# Side-chain changes in a minibinder against a Cucumis pectinesterase inhibitor domain protein

A binder at this site must cover exposed nonpolar side chains on a largely helical surface while accommodating the lysines, threonines and asparagines among them. The target was a pectinesterase inhibitor domain-containing protein from Cucumis, and the binder was a 67-residue minibinder with three helices. All structures and effects described here came from computation, and none was measured.

Target sequence: MISSNLNFGVFLFGFLLSNNVIPLNADTILSNIDTLASNICPQTSNPSFCASILENANNIDLKALIAYSLKLAHTNAGKSMTLAKALAVLTTNTLLKKQYLFCFENYDEAMCDIEKAKNDLVFGDYSGVNLAISDAMMIADDCHDSFKQPLKDMSLLPNNTKMLKDIYSIILVISSILPKNI

Starting binder sequence: DKEIQDEALVVYLAFKYMPPDEDSPEVNRKRERLAELAEELKDEIEKPNPSPERLEALLAKMRAVAQ

In the starting model, binder helix 1 lay against target K79, T82, L83, L87, V89 and L90. Helix 2 met the target around L156, and helix 3 touched L90. Throughout, residues numbered above 67 belong to the target, and all others to the binder.

## 1. Y17N and L34Q

Predicted binding was stronger with Y17N and L34Q than in the starting design. Y17 in helix 1 had rested on target K79, and L34 in helix 2 had grazed L156. Neither polar replacement kept a steady contact. The binder shifted, bringing V10 against K85 and A86 and V11 against A86, while F15 left L83 and L87, and M18 left P158. The reseating of helix 1 may explain the gain, although neither mutation was tested alone. Both were carried forward.

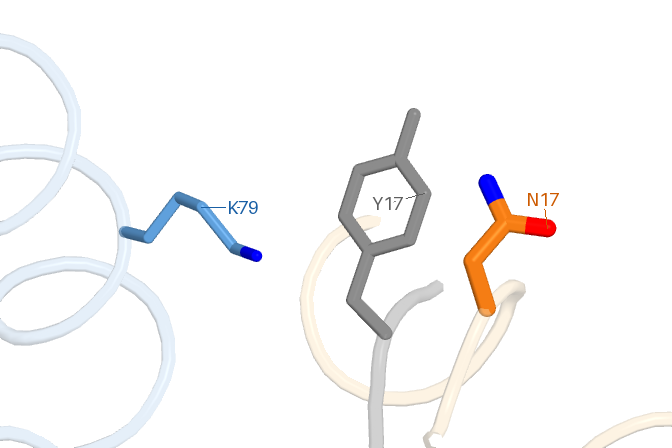
Y17N beside target K79, with the old side chain gray, the new one orange and target residues blue. Only one of the repeated predictions is pictured each time, with dashes for its possible hydrogen bonds; only those that persist from model to model count as bonds in the text.

## 2. R31K and R63V

Combining R31K with R63V caused a large predicted loss against the best design so far. R31 in helix 2 had contacted target L156, while R63 in helix 3 had lain against L90 and hydrogen-bonded to the V89 backbone. The variant could not be placed reliably. Lysine retains a long, charged side chain, whereas valine cannot donate a side-chain hydrogen bond, making R63V the likelier cause.

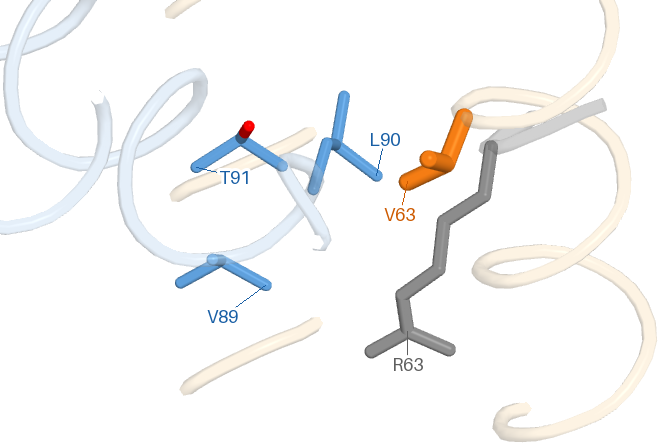
R63V laid onto the earlier pose, with target V89, L90 and T91.

## 3. R63K

R63K alone was strongly disfavored by the calculation. The binder adopted another pose, in which K63 touched target V89 without arginine's backbone hydrogen bond or its contact with L90. Positive charge was evidently not enough at this helix 3 position, which may need the reach and multiple donors of the guanidinium group.

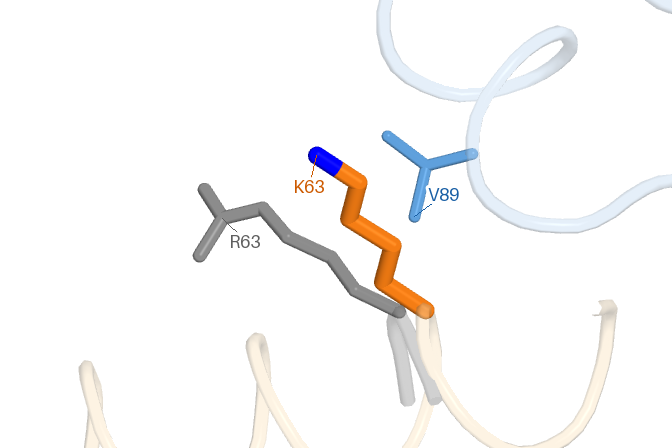
R63K near target V89, with the old binder laid onto the new pose.

## 4. L13Y, M18P and R31N

The modelled interaction became much weaker with L13Y, M18P and R31N. L13 in helix 1 had only brushed target T82, but loop residue M18 and R31 had both contacted L156. No dependable pose emerged. Proline and asparagine are shorter and may have left that leucine uncovered, though the individual effects were not separated.

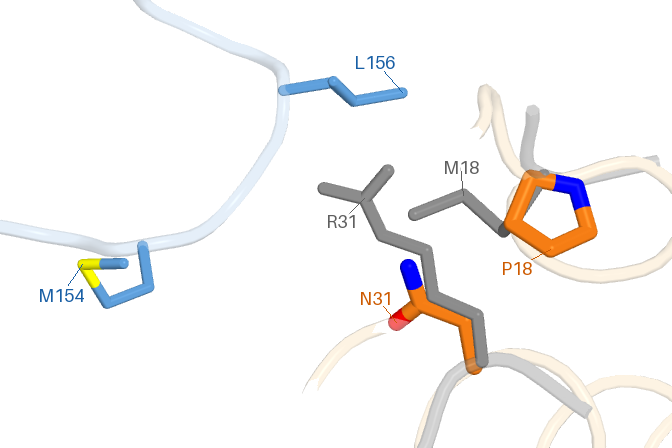
R31N and M18P laid onto the earlier pose, with target M154 and L156.

## 5. A66V

A66V produced a predicted gain. Near the end of helix 3, alanine had made no steady target contact, whereas valine lightly touched L87 and L90. Its two extra methyl groups plausibly extended the nonpolar surface covering these leucines. R63 lost its hydrogen bond to the V89 backbone but formed one to the L90 backbone. A66V was retained in the best design so far.

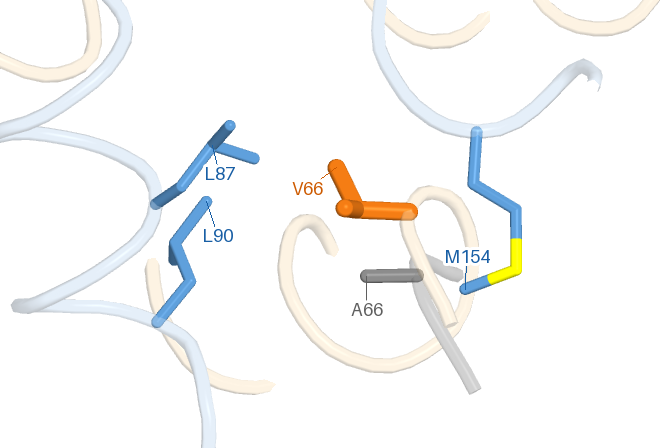
A66V with target L87, L90 and M154.

## 6. E7Y and R63V

Together, E7Y and R63V were predicted to be very harmful. E7 in helix 1 had rested on target V89, and R63 had contacted both the side chain and backbone of L90. The new binding arrangement was uncertain. Losing arginine's hydrogen bond again offered an explanation, but the bulky tyrosine could also have contributed.

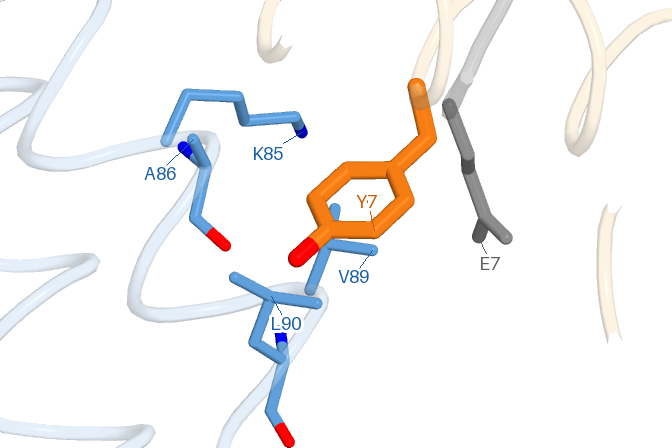
E7Y laid onto the earlier pose, with target K85, A86, V89 and L90.

## 7. A14H and M18L

With A14H and M18L, predicted binding was far weaker. A14 in helix 1 had fitted against target T82 and L83, and M18 had reached L156. The variant had no trustworthy placement. An imidazole ring may not fit where a methyl group sufficed, and branched leucine may not reproduce methionine's flexible reach.

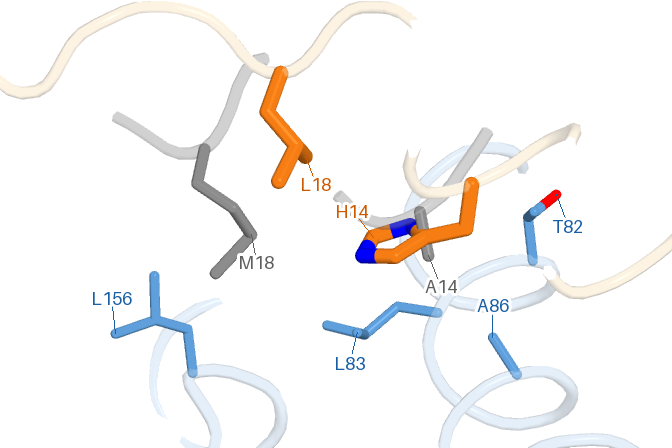
A14H and M18L with target T82, L83, A86 and L156.

## 8. L13A, R31Y and R63V

A large predicted loss followed L13A, R31Y and R63V, and the pose was unresolved. The mutations shortened a helix 1 residue at the edge of target T82, replaced the flexible chain beside L156 with a ring, and removed the hydrogen-bond donor to L90. The result fitted a need for R63 without isolating it.

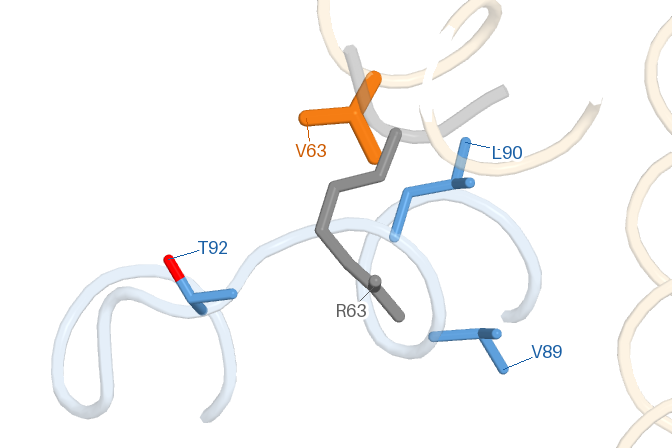
R63V with target V89, L90 and T92.

## 9. V11A, M18K and R31L

The calculation strongly disfavored V11A, M18K and R31L. V11 in helix 1 had nestled among target A86, V89 and L90, while M18 and R31 had shared L156. No reliable complex was obtained. Alanine probably covered less of the first nonpolar patch, and K18 would have brought a charge toward the second.

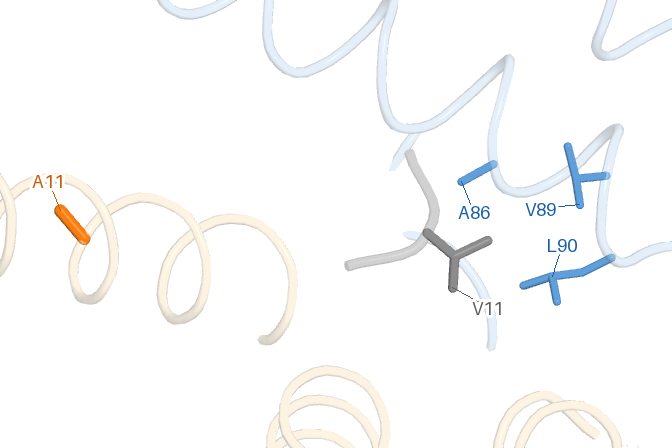
V11A laid onto the earlier pose, with target A86, V89 and L90.

## 10. E7K, R31I and M62F

E7K, R31I and M62F made the modelled interaction weaker. Each new residue kept its predecessor's target partner: V89, L156 and L90, respectively. Toward the binder's C terminus, R63 gained T92, V66 settled onto L87, and Q67 hydrogen-bonded to Y100. In helix 1, however, V11 lost A86 and V89, and A14 lost L83. The added contacts apparently did not compensate for loosening that helix.

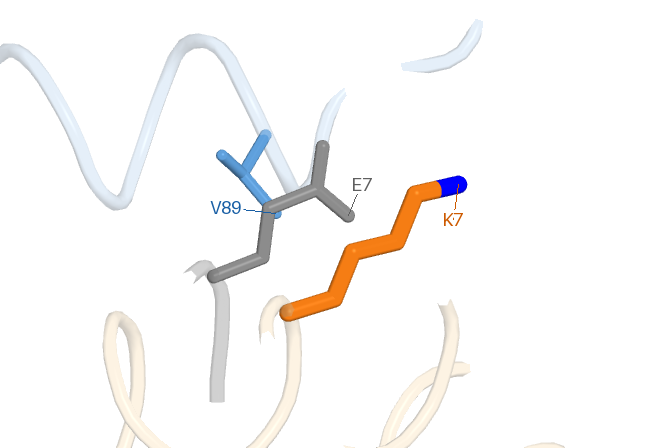
E7K beside target V89.

## 11. A14L, K30W and L59A

Predicted binding fell sharply with A14L, K30W and L59A, and the binder's position became uncertain. K30 in helix 2 had lacked a steady target contact, and L59 in helix 3 had only skimmed L90. A14 had sat directly against T82 and L83, so leucine, like histidine earlier, may have been too large. Neither replacement of A14 was tested alone.

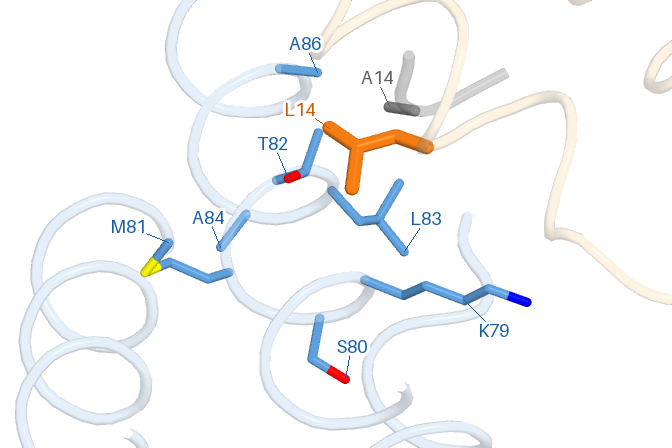
A14L laid onto the earlier pose, with nearby target residues including T82, L83 and A86.

## 12. P19N, V66A and Q67A

The combination of P19N, V66A and Q67A gave a large predicted loss. Loop residue P19 had contacted target L156, V66 had lightly touched L87 and L90, and terminal Q67 had grazed L90, T91 and T92. The pose shifted, and none of the replacements held a steady contact. Reversing the favorable A66V mutation probably contributed, and asparagine may have loosened a loop that proline had stiffened.

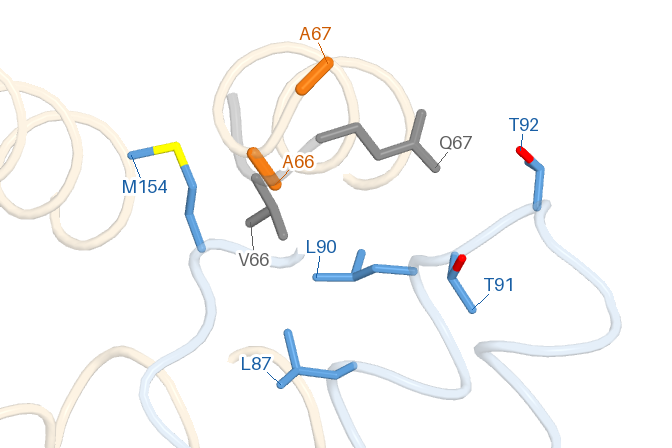
V66A and Q67A with target L87, L90, T91, T92 and M154.

## 13. V11T, R31F and V66A

V11T, R31F and V66A were predicted to be highly harmful. The binder took a different pose, in which T11 only brushed target L87 and L156 instead of occupying valine's place among A86, V89 and L90. F31 lay against K79 and N160 rather than L156, and A66 had no steady partner. Threonine resembles valine in shape, but its hydroxyl may have suited the nonpolar patch poorly.

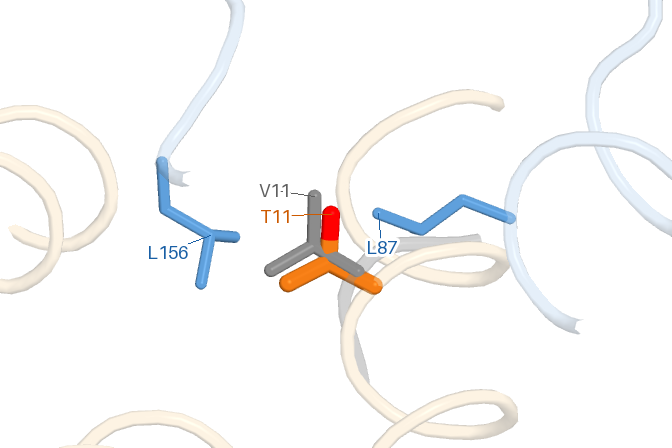
V11T with target L87 and L156, showing the old binder laid onto the new pose.

## 14. D21G, R31K and M62A

The modelled interaction grew stronger with D21G, R31K and M62A. K31 kept the contact with target L156, and A62 in helix 3 still met L90 despite its smaller size. Loop position 21 had no steady target contact before or after. N17 gained K79, P19 moved from L156 to K79 and N160, and V11 lost V89.

Glycine may have let the loop resettle, but no single mutation could be credited. The tolerance of K31 here also pointed to R63V as the main problem in design 2. All three mutations were carried forward.

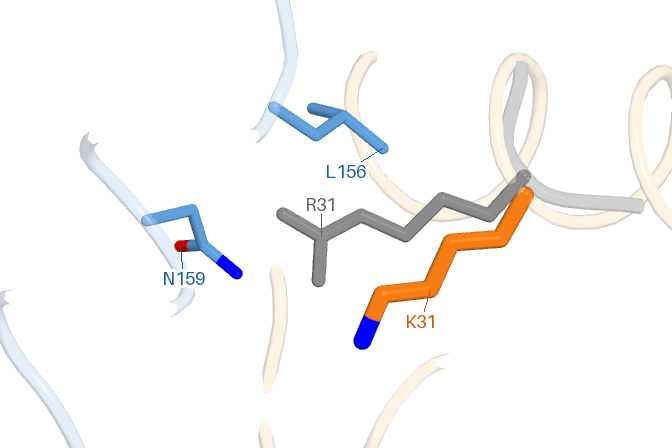
R31K with target L156 and N159, showing the old binder laid onto the new pose.

## 15. R63F

R63F made predicted binding much weaker than in the best design so far. Arginine had lain against target L90 and T92 and hydrogen-bonded to the L90 backbone. With phenylalanine, no credible pose was found. The ring offered nonpolar surface but no donor. Together with R63K, this suggested that neither bulk nor charge alone could replace arginine.

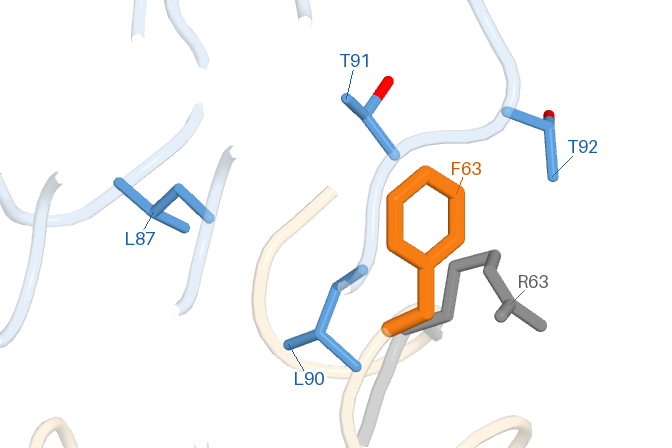
R63F laid onto the earlier pose, with target L87, L90, T91 and T92.

## 16. V10M, N17Y and P19Q

V10M, N17Y and P19Q were heavily disfavored by the calculation, and the complex was poorly defined. V10 in helix 1 had rested on target K85 and A86, N17 on K79, and P19 on K79 and N160. All three replacements were larger and may have crowded these contacts. Tyrosine had been accommodated at position 17 in the starting design, but in a different pose.

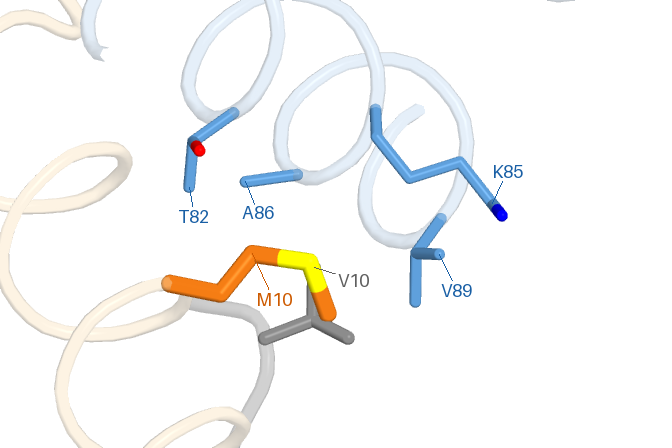
V10M with target T82, K85, A86 and V89.

## 17. V10E, A62D and V66T

Introducing V10E, A62D and V66T led to a large predicted loss. V10 had contacted target K85 and A86, A62 had met L90, and V66 had covered L87 and L90. The variant lacked a dependable placement. Although glutamate could in principle pair with K85, burying carboxylates and a hydroxyl against mostly nonpolar partners was probably costly.

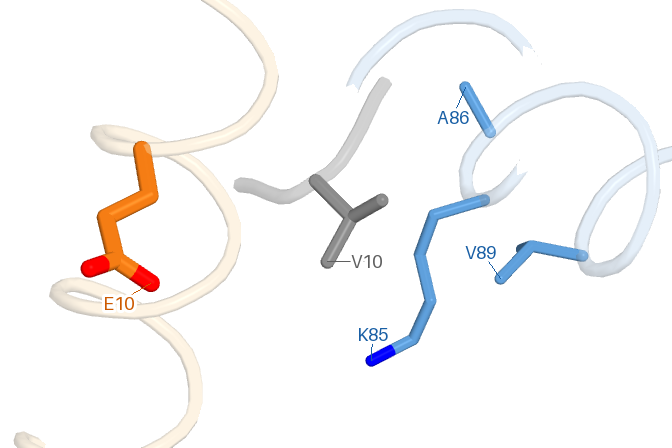
V10E laid onto the earlier pose, with target K85, A86 and V89.

## 18. P20L and Q67F

P20L with Q67F made the modelled interaction far weaker. Loop residue P20 had grazed target K79 and M163, while L20 grazed N160 and M163. At the C terminus, phenylalanine made fuller contact with M154 than glutamine had. These contacts did not explain the loss, although removing proline may have made the loop less rigid.

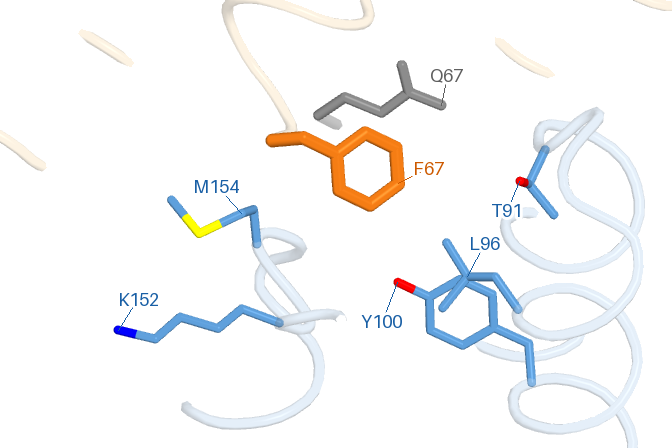
Q67F with target T91, L96, Y100, K152 and M154.

## The final design and what the target favors

Design 14 was the best overall, carrying Y17N, L34Q, A66V, D21G, R31K and M62A. Its interface was modelled with confidence, and its predicted binding was far stronger than that of the starting design.

Final binder sequence: DKEIQDEALVVYLAFKNMPPGEDSPEVNRKKERQAELAEELKDEIEKPNPSPERLEALLAKARAVVQ

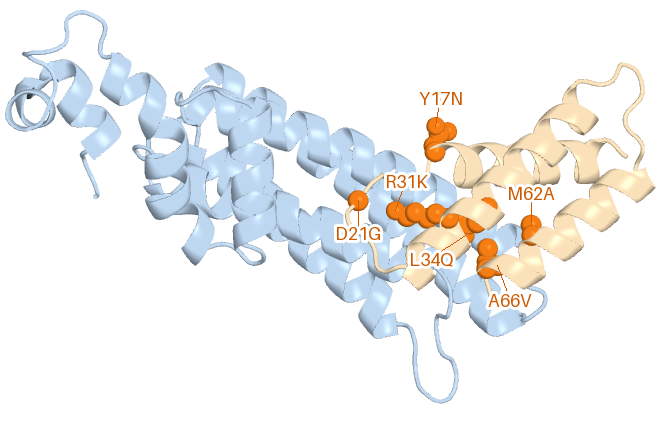
The whole final complex, with the target pale blue, the binder pale orange and side chains that differ from the start as orange spheres.

The predictions favored nonpolar cover for two target regions. Around L90, this came from binder V11, F15, L59, A62 and V66, with V66 also reaching L87. Around L156, it came from M18, V27 and the hydrocarbon portions of K30 and K31, with K30 also hydrogen-bonding to the M154 backbone. Between these regions, compact A14 fitted against T82 and L83, and V10 against K85 and A86. N17 and P19 met K79 at the edge.

Single mutations gave the clearest guidance: the calculation preferred valine to alanine at position 66, and arginine, with its hydrogen bond to the target backbone, to lysine or phenylalanine at position 63. Combined mutations more tentatively argued against enlarging A14, replacing M18 or the loop prolines, and placing polar or charged groups at positions 10, 11, 62 and 66. Overall, the predictions favored close-fitting nonpolar side chains and a well-placed arginine over added bulk.